# Editing a minibinder against a Pseudomonas RICIN domain protein

The target is a RICIN domain-containing protein from Pseudomonas, and the sequence used here may be just one domain of it. The binder is a helical miniprotein of 71 residues.

Target sequence: MKDEEVSTDSEKIPLYPQAGLYKIYTALNSRMLVDMSLTADSNGYYNVKLYPDRNEIESTWAIIYNVGGQNAFSIVNATDQFRYIGYLGPGYLAANGGGDSRSYWHFQEAGDGLYYIVNSYNSNIVVDVKGSNTAVNTDIIPWEKKGSLNQKFRLVRIGEYPWSS

Starting binder sequence: MSSPANPDDPTYRELKARIERLDERIAAAGDLDPRDEREFREAVDFLRGYLANGDTVLARALLDHTERELD

Here is the predicted structure of the unmutated complex.
Amino acid sequence: MKDEEVSTDSEKIPLYPQAGLYKIYTALNSRMLVDMSLTADSNGYYNVKLYPDRNEIESTWAIIYNVGGQNAFSIVNATDQFRYIGYLGPGYLAANGGGDSRSYWHFQEAGDGLYYIVNSYNSNIVVDVKGSNTAVNTDIIPWEKKGSLNQKFRLVRIGEYPWSS
Amino acid sequence: MSSPANPDDPTYRELKARIERLDERIAAAGDLDPRDEREFREAVDFLRGYLANGDTVLARALLDHTERELD
């Protein structure tokens, strides 16, 4: 049983996550995840940042199918159904984005149960931990896909998102 | 969502002027890394699109971010 490893196809993880509530851990370590600041800036946008997992609601994200597209998801902070992660411009990612493809994402297998979080507006852009820095409050940014570890995430489903019922 | 942009609106004119000044700053910064220059110019394109669509909150947010990065 050692040839083309045809049975390795049975080890594939589904190409997209089941809709639900998630913790999104960086591949850089097992304790840090994607988090949202609880304070909006003067323009009403919430910073998206790396933070230790302390089981806080703002550290959790609803991943929801977008009505108009295959492999296009909204990633919405559990604190509010309108706090979408959006690619707002070069180097600028924030929550409370618009309802277009800049605020839609899809998930691409990166190996080892990890995923790239790929922008649906620009498939060369992925979610990135700035500078591979694991310090608390490190910015999460949109960046050109390079395949580096700081662009890979583990998605852990923790239940149904709170406004689904 | 508001109506498409109104060129006589003071907010529109303010934001348009900021975008054009940003574009001029990028051009005047003669020793930017080519990758940074490309990203700043792309930001101007985003801004012009946001302004044309009347997305003034988005335009202001991206202006604030981009100006800070250029400083």
């Amino acid at each position: 049983m050692k040839d083309e490893e045809v049975s390795t196809d049975s080890e594939k993880i589904p190409l997209y996550p089941q809709a639900g509530l998630y913790k999104i851990y960086t591949a850089l370590n097992s304790r840090m995840l994607v988090d949202m600041s609880l304070t909006a800036d003067s323009n009403g946008y919430y910073n998206v940042k790396l933070y230790p997992d302390r089981n806080e609601i703002e550290s959790t994200w609803a991943i929801i199918y977008n009505v108009g597209g295959q492999n296009a998801f909204s990633i919405v902070n559990a604190t509010d159904q309108f706090r979408y992660i959006g690619y707002l411009g070069p180097g600028y990612l924030a929550a409370n984005g618009g309802g277009d493809s800049r605020s839609y994402w899809h998930f691409q297998e990166a190996g080892d149960g990890l995923y790239y979080i790929v922008n649906s507006y620009n498939s060369n852009i992925v979610v990135d931990v700035k500078g591979s820095n694991t310090a608390v409050n490190t910015d999460i940014i949109p960046w050109e896909k390079k395949g580096s570890l700081n662009q890979k995430f583990r998605l852990v489903r923790i239940g149904e998102y709170p406004w689904s019922s | 969502m508001s109506s498409p942009a109104n060129p006589d609106d003071p907010t529109y004119r303010e934001l348009k002027a900021r975008i054009e000044r940003l574009d001029e700053r990028i051009a005047a910064a003669g020793d930017l890394d080519p990758r940074d220059e490309r990203e700043f110019r792309e930001a101007v394109d985003f801004l012009r699109g946001y302004l044309a669509n009347g997305d003034t909150v988005l335009a202001r947010a991206l202006l604030d971010h981009t100006e800070r990065e250029l400083d």

The site combines strand residues of the target, including Y87, L88, G89, Y92 and W143, with loop residues such as N43, Y45 and P90. Initially, the binder's helix 2 lies along the stretch from Y87 to P90 and reaches W143, while helix 3 covers N43, Y45 and Y92.

All structures and effects on binding described here are computed estimates that no experiment has checked. Each step edits the binder and compares it with the parent, the best design up to that point.

## Step 1: R60L

What happens when leucine replaces the arginine at position 60 of helix 3?

Prediction: R60L is expected to reduce affinity. Arginine rests against target N43, whereas leucine only grazes it. Elsewhere, binder L58 loses target L88, and binder E69 gains a salt bridge to target K130. A hydrophobic side chain may be a poor neighbour for the asparagine's polar amide. The parent is unchanged.

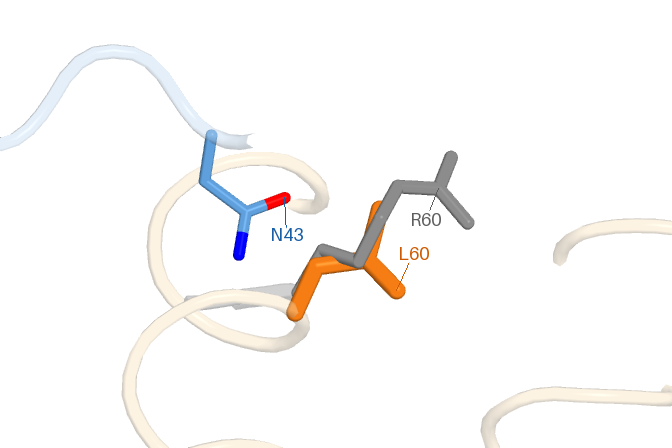
R60L beside target N43, with the old side chain in gray, the new one in orange and target residues in blue. Throughout, dashed lines are the polar contacts of just the one model drawn; the text counts only contacts that most of the models share.

## Step 2: E39F

How does phenylalanine compare with glutamate at position 39 of helix 2?

Prediction: E39F is expected to enhance affinity. The glutamate hardly reaches target P90, but the ring lies against P90, G91 and W143. Binder H65 also gains contact with target G91, including a backbone hydrogen bond. Proline and tryptophan offer largely nonpolar surfaces, which probably suit a ring better than a charge. E39F is carried forward.

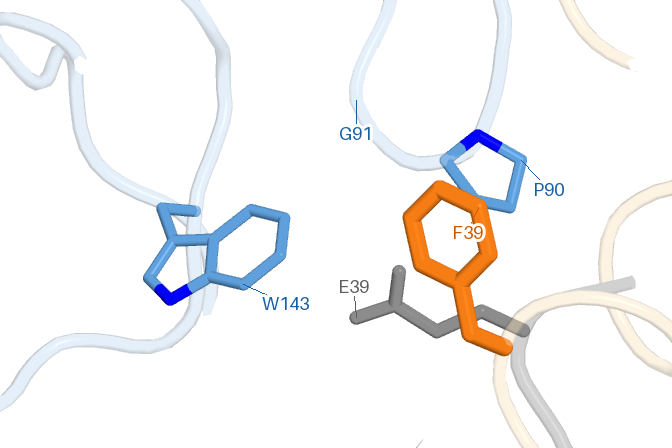
E39F with target P90, G91 and W143.

## Step 3: V57L+L58F

What follows from enlarging two adjacent hydrophobic residues in helix 3?

Prediction: A large reduction in affinity is expected from V57L+L58F. Position 57 gives up target N43 for a glancing contact with Y45. F58 meets target Y45 and L88, just as leucine does. These contacts do little to explain so large an effect, and neither edit can be blamed alone. Both are dropped.

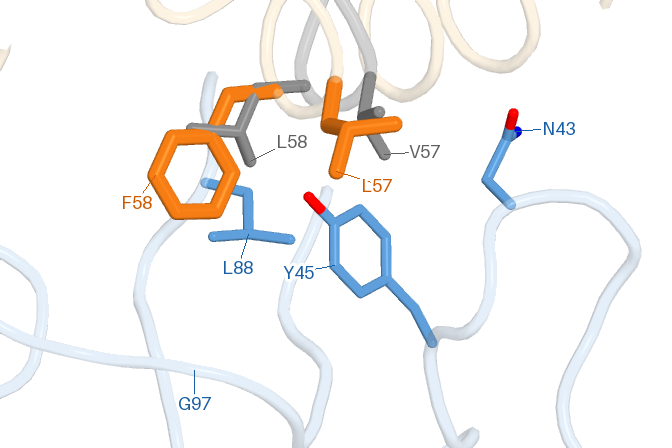
V57L+L58F with target N43, Y45, L88 and G97.

## Step 4: F46W

What does a larger aromatic ring do at position 46 of helix 2?

Prediction: F46W is expected to enhance affinity. Tryptophan keeps phenylalanine's contacts with target Y87, L88, G89 and P90 and extends to R102. Its broader ring likely covers more of this surface, and aromatic rings can pair favorably with arginine. F46W joins E39F in the parent.

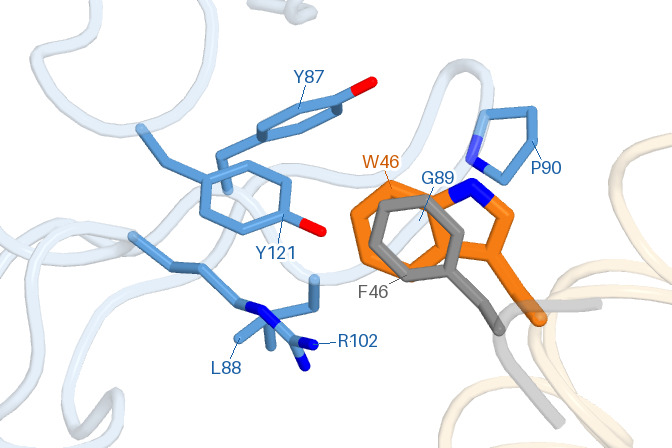
F46W with target Y87, L88, G89, P90, R102 and Y121.

## Step 5: A61L

How does leucine fare in place of the alanine at position 61 of helix 3?

Prediction: A61L is expected to reduce affinity sharply. Both residues touch target N43, Y45 and Y92. With leucine, however, binder R60 loses its contact with N43 and binder D64 its hydrogen bond to it, although binder L62 gains target P90. The extra bulk may disturb the seating of helix 3. Alanine stays.

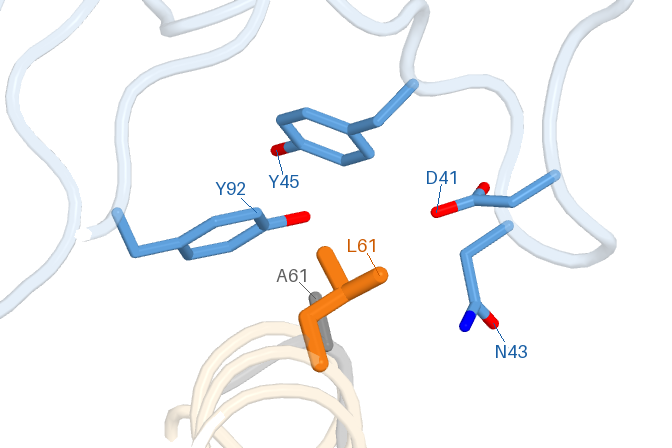
A61L with target D41, N43, Y45 and Y92.

## Step 6: A43Q+E69Y

What comes of glutamine at position 43 of helix 2 together with tyrosine at position 69 of helix 3?

Prediction: A43Q+E69Y is expected to reduce affinity greatly. Binder Q43 keeps alanine's contact with target P90 and adds a hydrogen bond to its backbone. The parent's E69 now forms a salt bridge with target K130, but tyrosine only brushes K130 and G91. Losing the charge pair could matter, as could crowding at position 43, and the effects cannot be separated. Neither edit is kept.

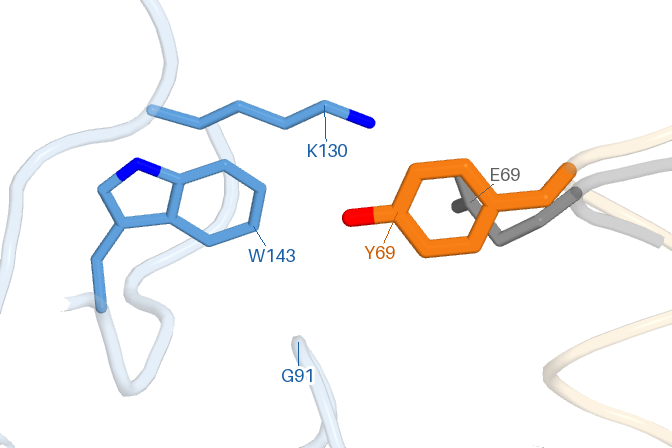
E69Y with target G91, K130 and W143.

## Step 7: D33S+H65F

What is the effect of serine at loop position 33 combined with phenylalanine at position 65 of helix 3?

Prediction: The pair is expected to enhance affinity. Neither aspartate nor serine at 33 makes lasting contact with the target. F65 lies against target G91 and Y92 as histidine does, but gives up the hydrogen bond to the G91 backbone. A more hydrophobic ring may suit this patch, though a contribution from D33S cannot be excluded. Both edits enter the parent.

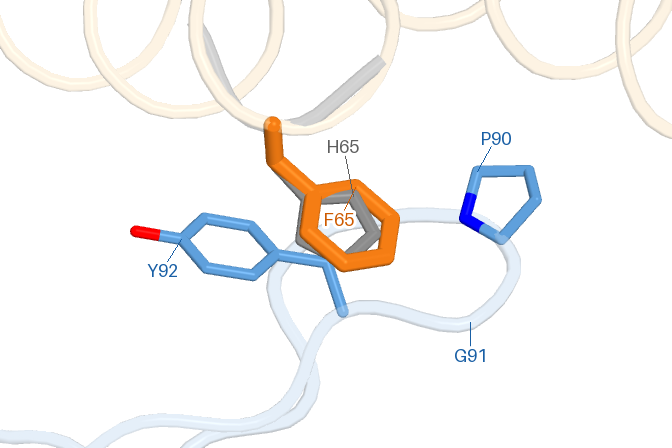
H65F with target P90, G91 and Y92.

## Step 8: R60Q

How does glutamine compare with arginine at position 60?

Prediction: R60Q is expected to leave affinity about the same. Glutamine makes only faint contact with target N43, suggesting that arginine's closer contact and positive charge add little. Unlike the leucine of step 1, glutamine is polar, which may explain the difference. The parent retains R60.

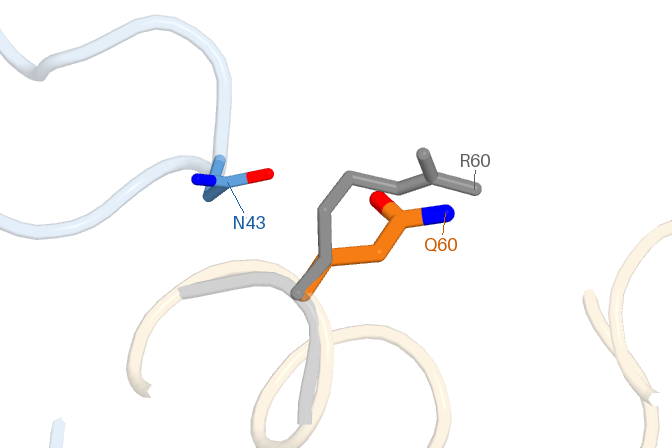
R60Q beside target N43.

## Step 9: F65L

What happens if position 65 takes an aliphatic side chain?

Prediction: F65L is expected to reduce affinity. Leucine still touches target Y92 but loses G91. Glycine has no side chain, so its exposed backbone may be better covered by a flat ring than by a branched chain. F65 remains.

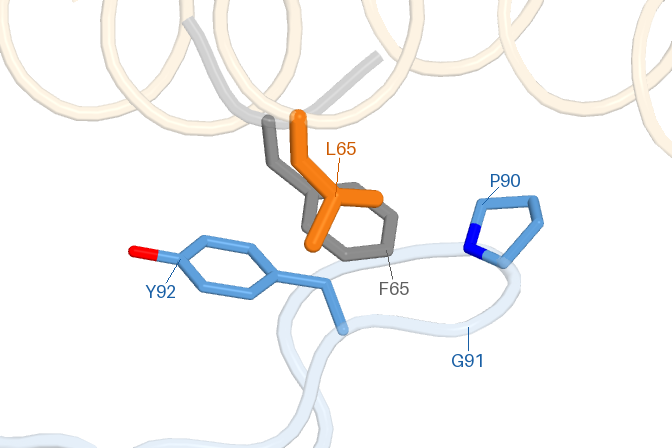
F65L with target P90, G91 and Y92.

## Step 10: A61I

How does isoleucine behave at position 61?

Prediction: With A61I, affinity is expected to fall steeply. The residue meets target N43, Y45 and Y92 as before, but the hydrogen bond from binder D64 to N43 disappears, as it does with leucine. A larger side chain seems to upset its neighbours while finding no new partner. The edit is discarded.

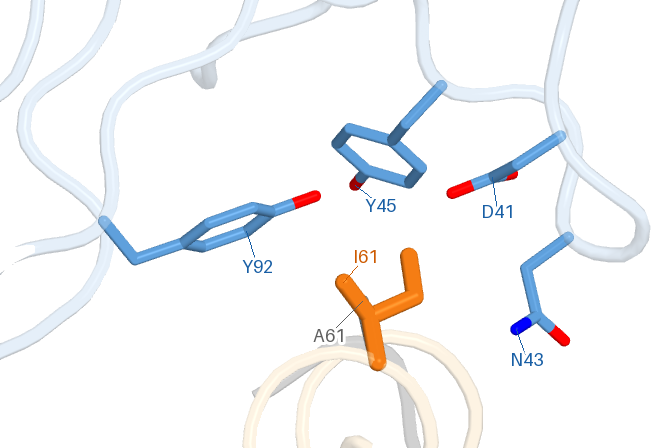
A61I with target D41, N43, Y45 and Y92.

## Step 11: R60S

What does a short polar side chain do at position 60?

Prediction: Little change in affinity is expected from R60S. Serine replaces arginine's contact with a hydrogen bond to target N43, and binder V57 regains its contact with that residue. An added hydrogen bond need not pay, perhaps because both partners could otherwise bond to water. The parent stands.

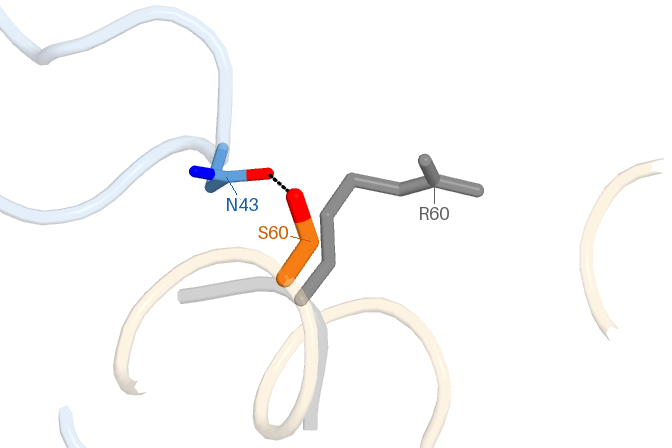
R60S beside target N43.

## Step 12: A61P

What is the effect of proline at position 61?

Prediction: A61P is expected to reduce affinity severely. Contacts with target N43, Y45 and Y92 persist, but binder L58 loses Y45. Proline is bulkier than alanine and lacks the backbone NH needed for helical hydrogen bonding, so it may also distort helix 3. It is not adopted.

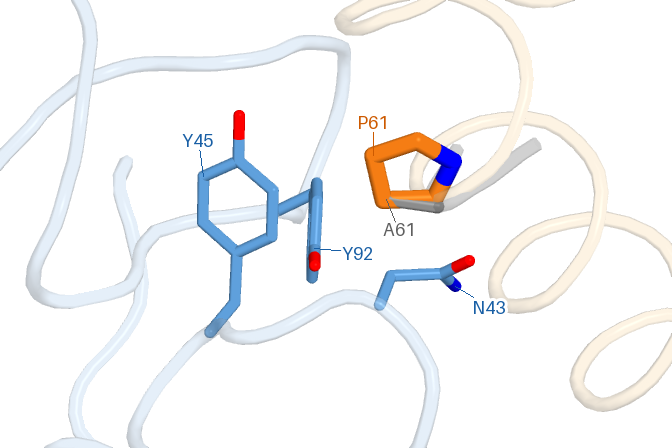
A61P with target N43, Y45 and Y92.

## Step 13: A61W

How does the design respond to tryptophan at position 61?

Prediction: A61W is expected to reduce affinity greatly. Alanine nestles among target N43, Y45 and Y92, but the tryptophan variant cannot be placed reliably on the target, so its contacts are unknown. The ring is probably too large for the space. A61 is retained.

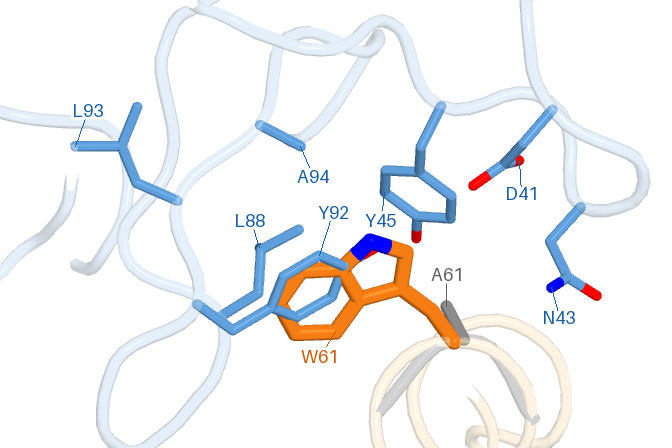
A61W laid onto the parent's pose, with target N43, Y45, Y92 and nearby residues.

## Step 14: W46L

What happens when leucine takes the place of tryptophan at position 46?

Prediction: Affinity is expected to decrease with W46L. In this parent, tryptophan spans target Y87, L88, G89, P90, R102 and Y121, all of which leucine merely skims. Binder Y50 gains packing against R102, but binder E42 loses P90 and the salt bridge from binder E69 to target K130 breaks. Leucine appears too small for this surface, and W46 stays.

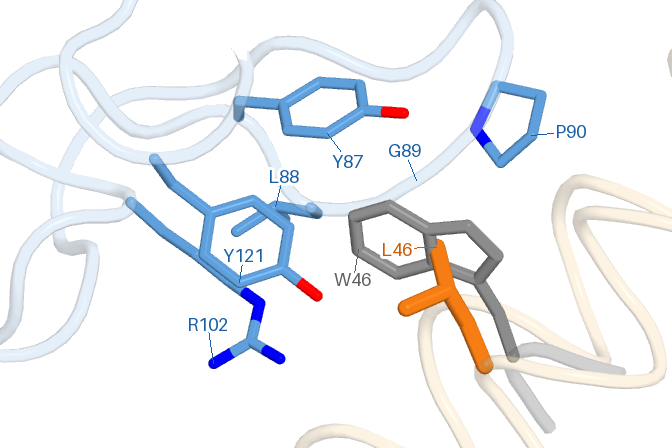
W46L with target Y87, L88, G89, P90, R102 and Y121.

## Step 15: R60T

How does threonine fare at position 60?

Prediction: R60T is expected to have about the same affinity as the parent. Threonine scarcely reaches target N43, where arginine makes contact. Together with glutamine and serine, it suggests that polarity matters more here than length or charge. The edit is not carried forward.

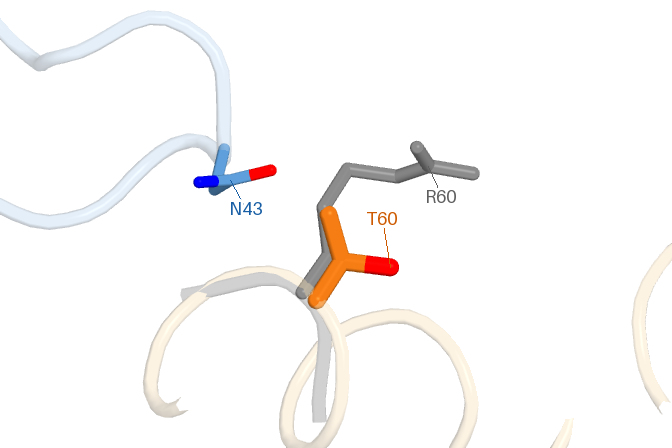
R60T beside target N43.

## Step 16: L58W

What does tryptophan do at position 58 of helix 3?

Prediction: L58W is expected to reduce affinity substantially. Leucine bridges target Y45 and L88, while tryptophan keeps L88 but exchanges Y45 for D100. The large ring may fit leucine's space poorly, and a charged aspartate is an unlikely substitute for tyrosine's nonpolar face. The parent keeps L58.

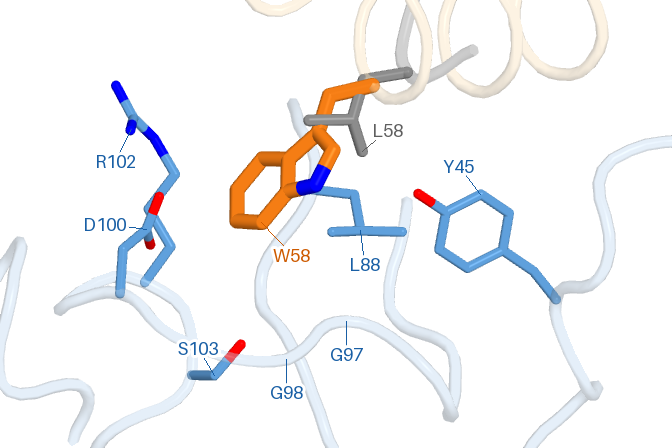
L58W with target Y45, L88, D100 and nearby residues.

## Step 17: L58Y+A61Q

What follows from placing hydrogen-bonding side chains at positions 58 and 61?

Prediction: A large drop in affinity is expected for L58Y+A61Q. Y58 keeps target L88, loses Y45 and bonds to the G97 backbone. Q61 keeps target Y45 and Y92, loses N43 and bonds to N96. Binder F39 also loses target W143. The new hydrogen bonds apparently fail to offset the disturbed packing, though each edit's share is unknown. Both are set aside.

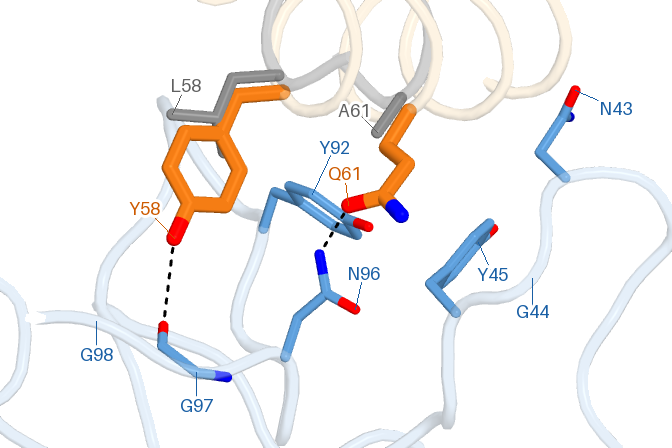
L58Y+A61Q with target N43, Y45, Y92, N96 and G97.

## Step 18: W46I

How does isoleucine compare with tryptophan at position 46?

Prediction: W46I is expected to reduce affinity. Of tryptophan's partners on the target, isoleucine holds only P90. Binder Y50 again settles against target R102, and binder E69 again loses its salt bridge. As with leucine, hydrophobicity seems insufficient without the ring's breadth. W46 is kept.

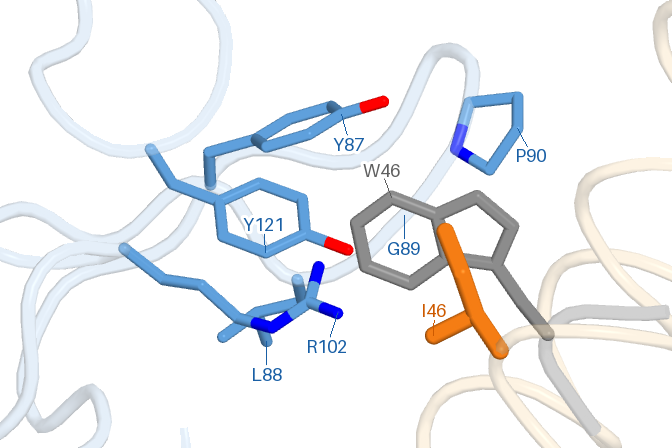
W46I with target Y87, L88, G89, P90, R102 and Y121.

## Step 19: R60K+A61V

What is the result of pairing lysine at position 60 with valine at 61?

Prediction: R60K+A61V is expected to reduce affinity. Lysine keeps contact with target N43 and adds a hydrogen bond, and valine touches N43, Y45 and Y92 as alanine does. The contacts offer no explanation. Earlier steps make valine's bulk the likelier cause, but neither edit is tested alone. The parent is unchanged.

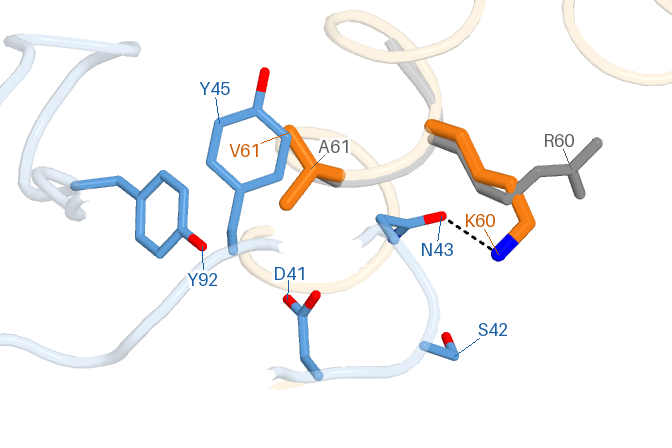
R60K+A61V with target D41, S42, N43, Y45 and Y92.

## The final design

The best design overall is the one from step 7, carrying D33S+E39F+F46W+H65F. It is expected to have far higher affinity than the starting binder, and its interface is modelled with confidence.

Final binder sequence: MSSPANPDDPTYRELKARIERLDERIAAAGDLSPRDERFFREAVDWLRGYLANGDTVLARALLDFTERELD

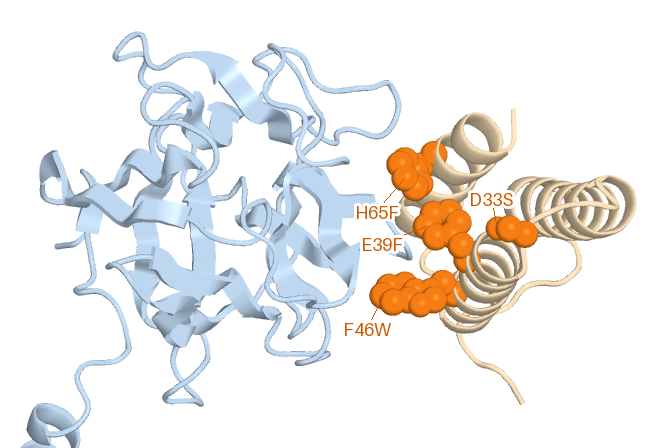
The final complex, with the target in pale blue, the binder in pale orange and side chains that differ from the start as orange spheres.

## What does this target want from a binder?

The predictions favor aromatic rings around the target's stretch from Y87 to Y92. Binder F39 covers P90, G91 and W143. Binder W46 spans Y87 to P90 and reaches R102 and Y121, faring better than phenylalanine, leucine or isoleucine. Binder F65 covers G91 and Y92 and is preferred to leucine, although its advantage over histidine is seen only alongside D33S.

Near target N43, Y45 and Y92, the predictions favor a compact fit, with alanine at binder position 61 and leucine at 58. Position 60 accepts several polar side chains. The modelled interface also includes hydrogen bonds from binder Y50 to target R102 and the L88 backbone, a hydrogen bond from binder D64 to target N43, and the salt bridge from binder E69 to target K130, though none is tested in isolation.

The edits to avoid, by these predictions, are bulk or proline at 61, large rings at 58, smaller aliphatic residues at 46 or 65, and leucine at 60. New hydrogen bonds alone are a poor guide to predicted affinity at this site.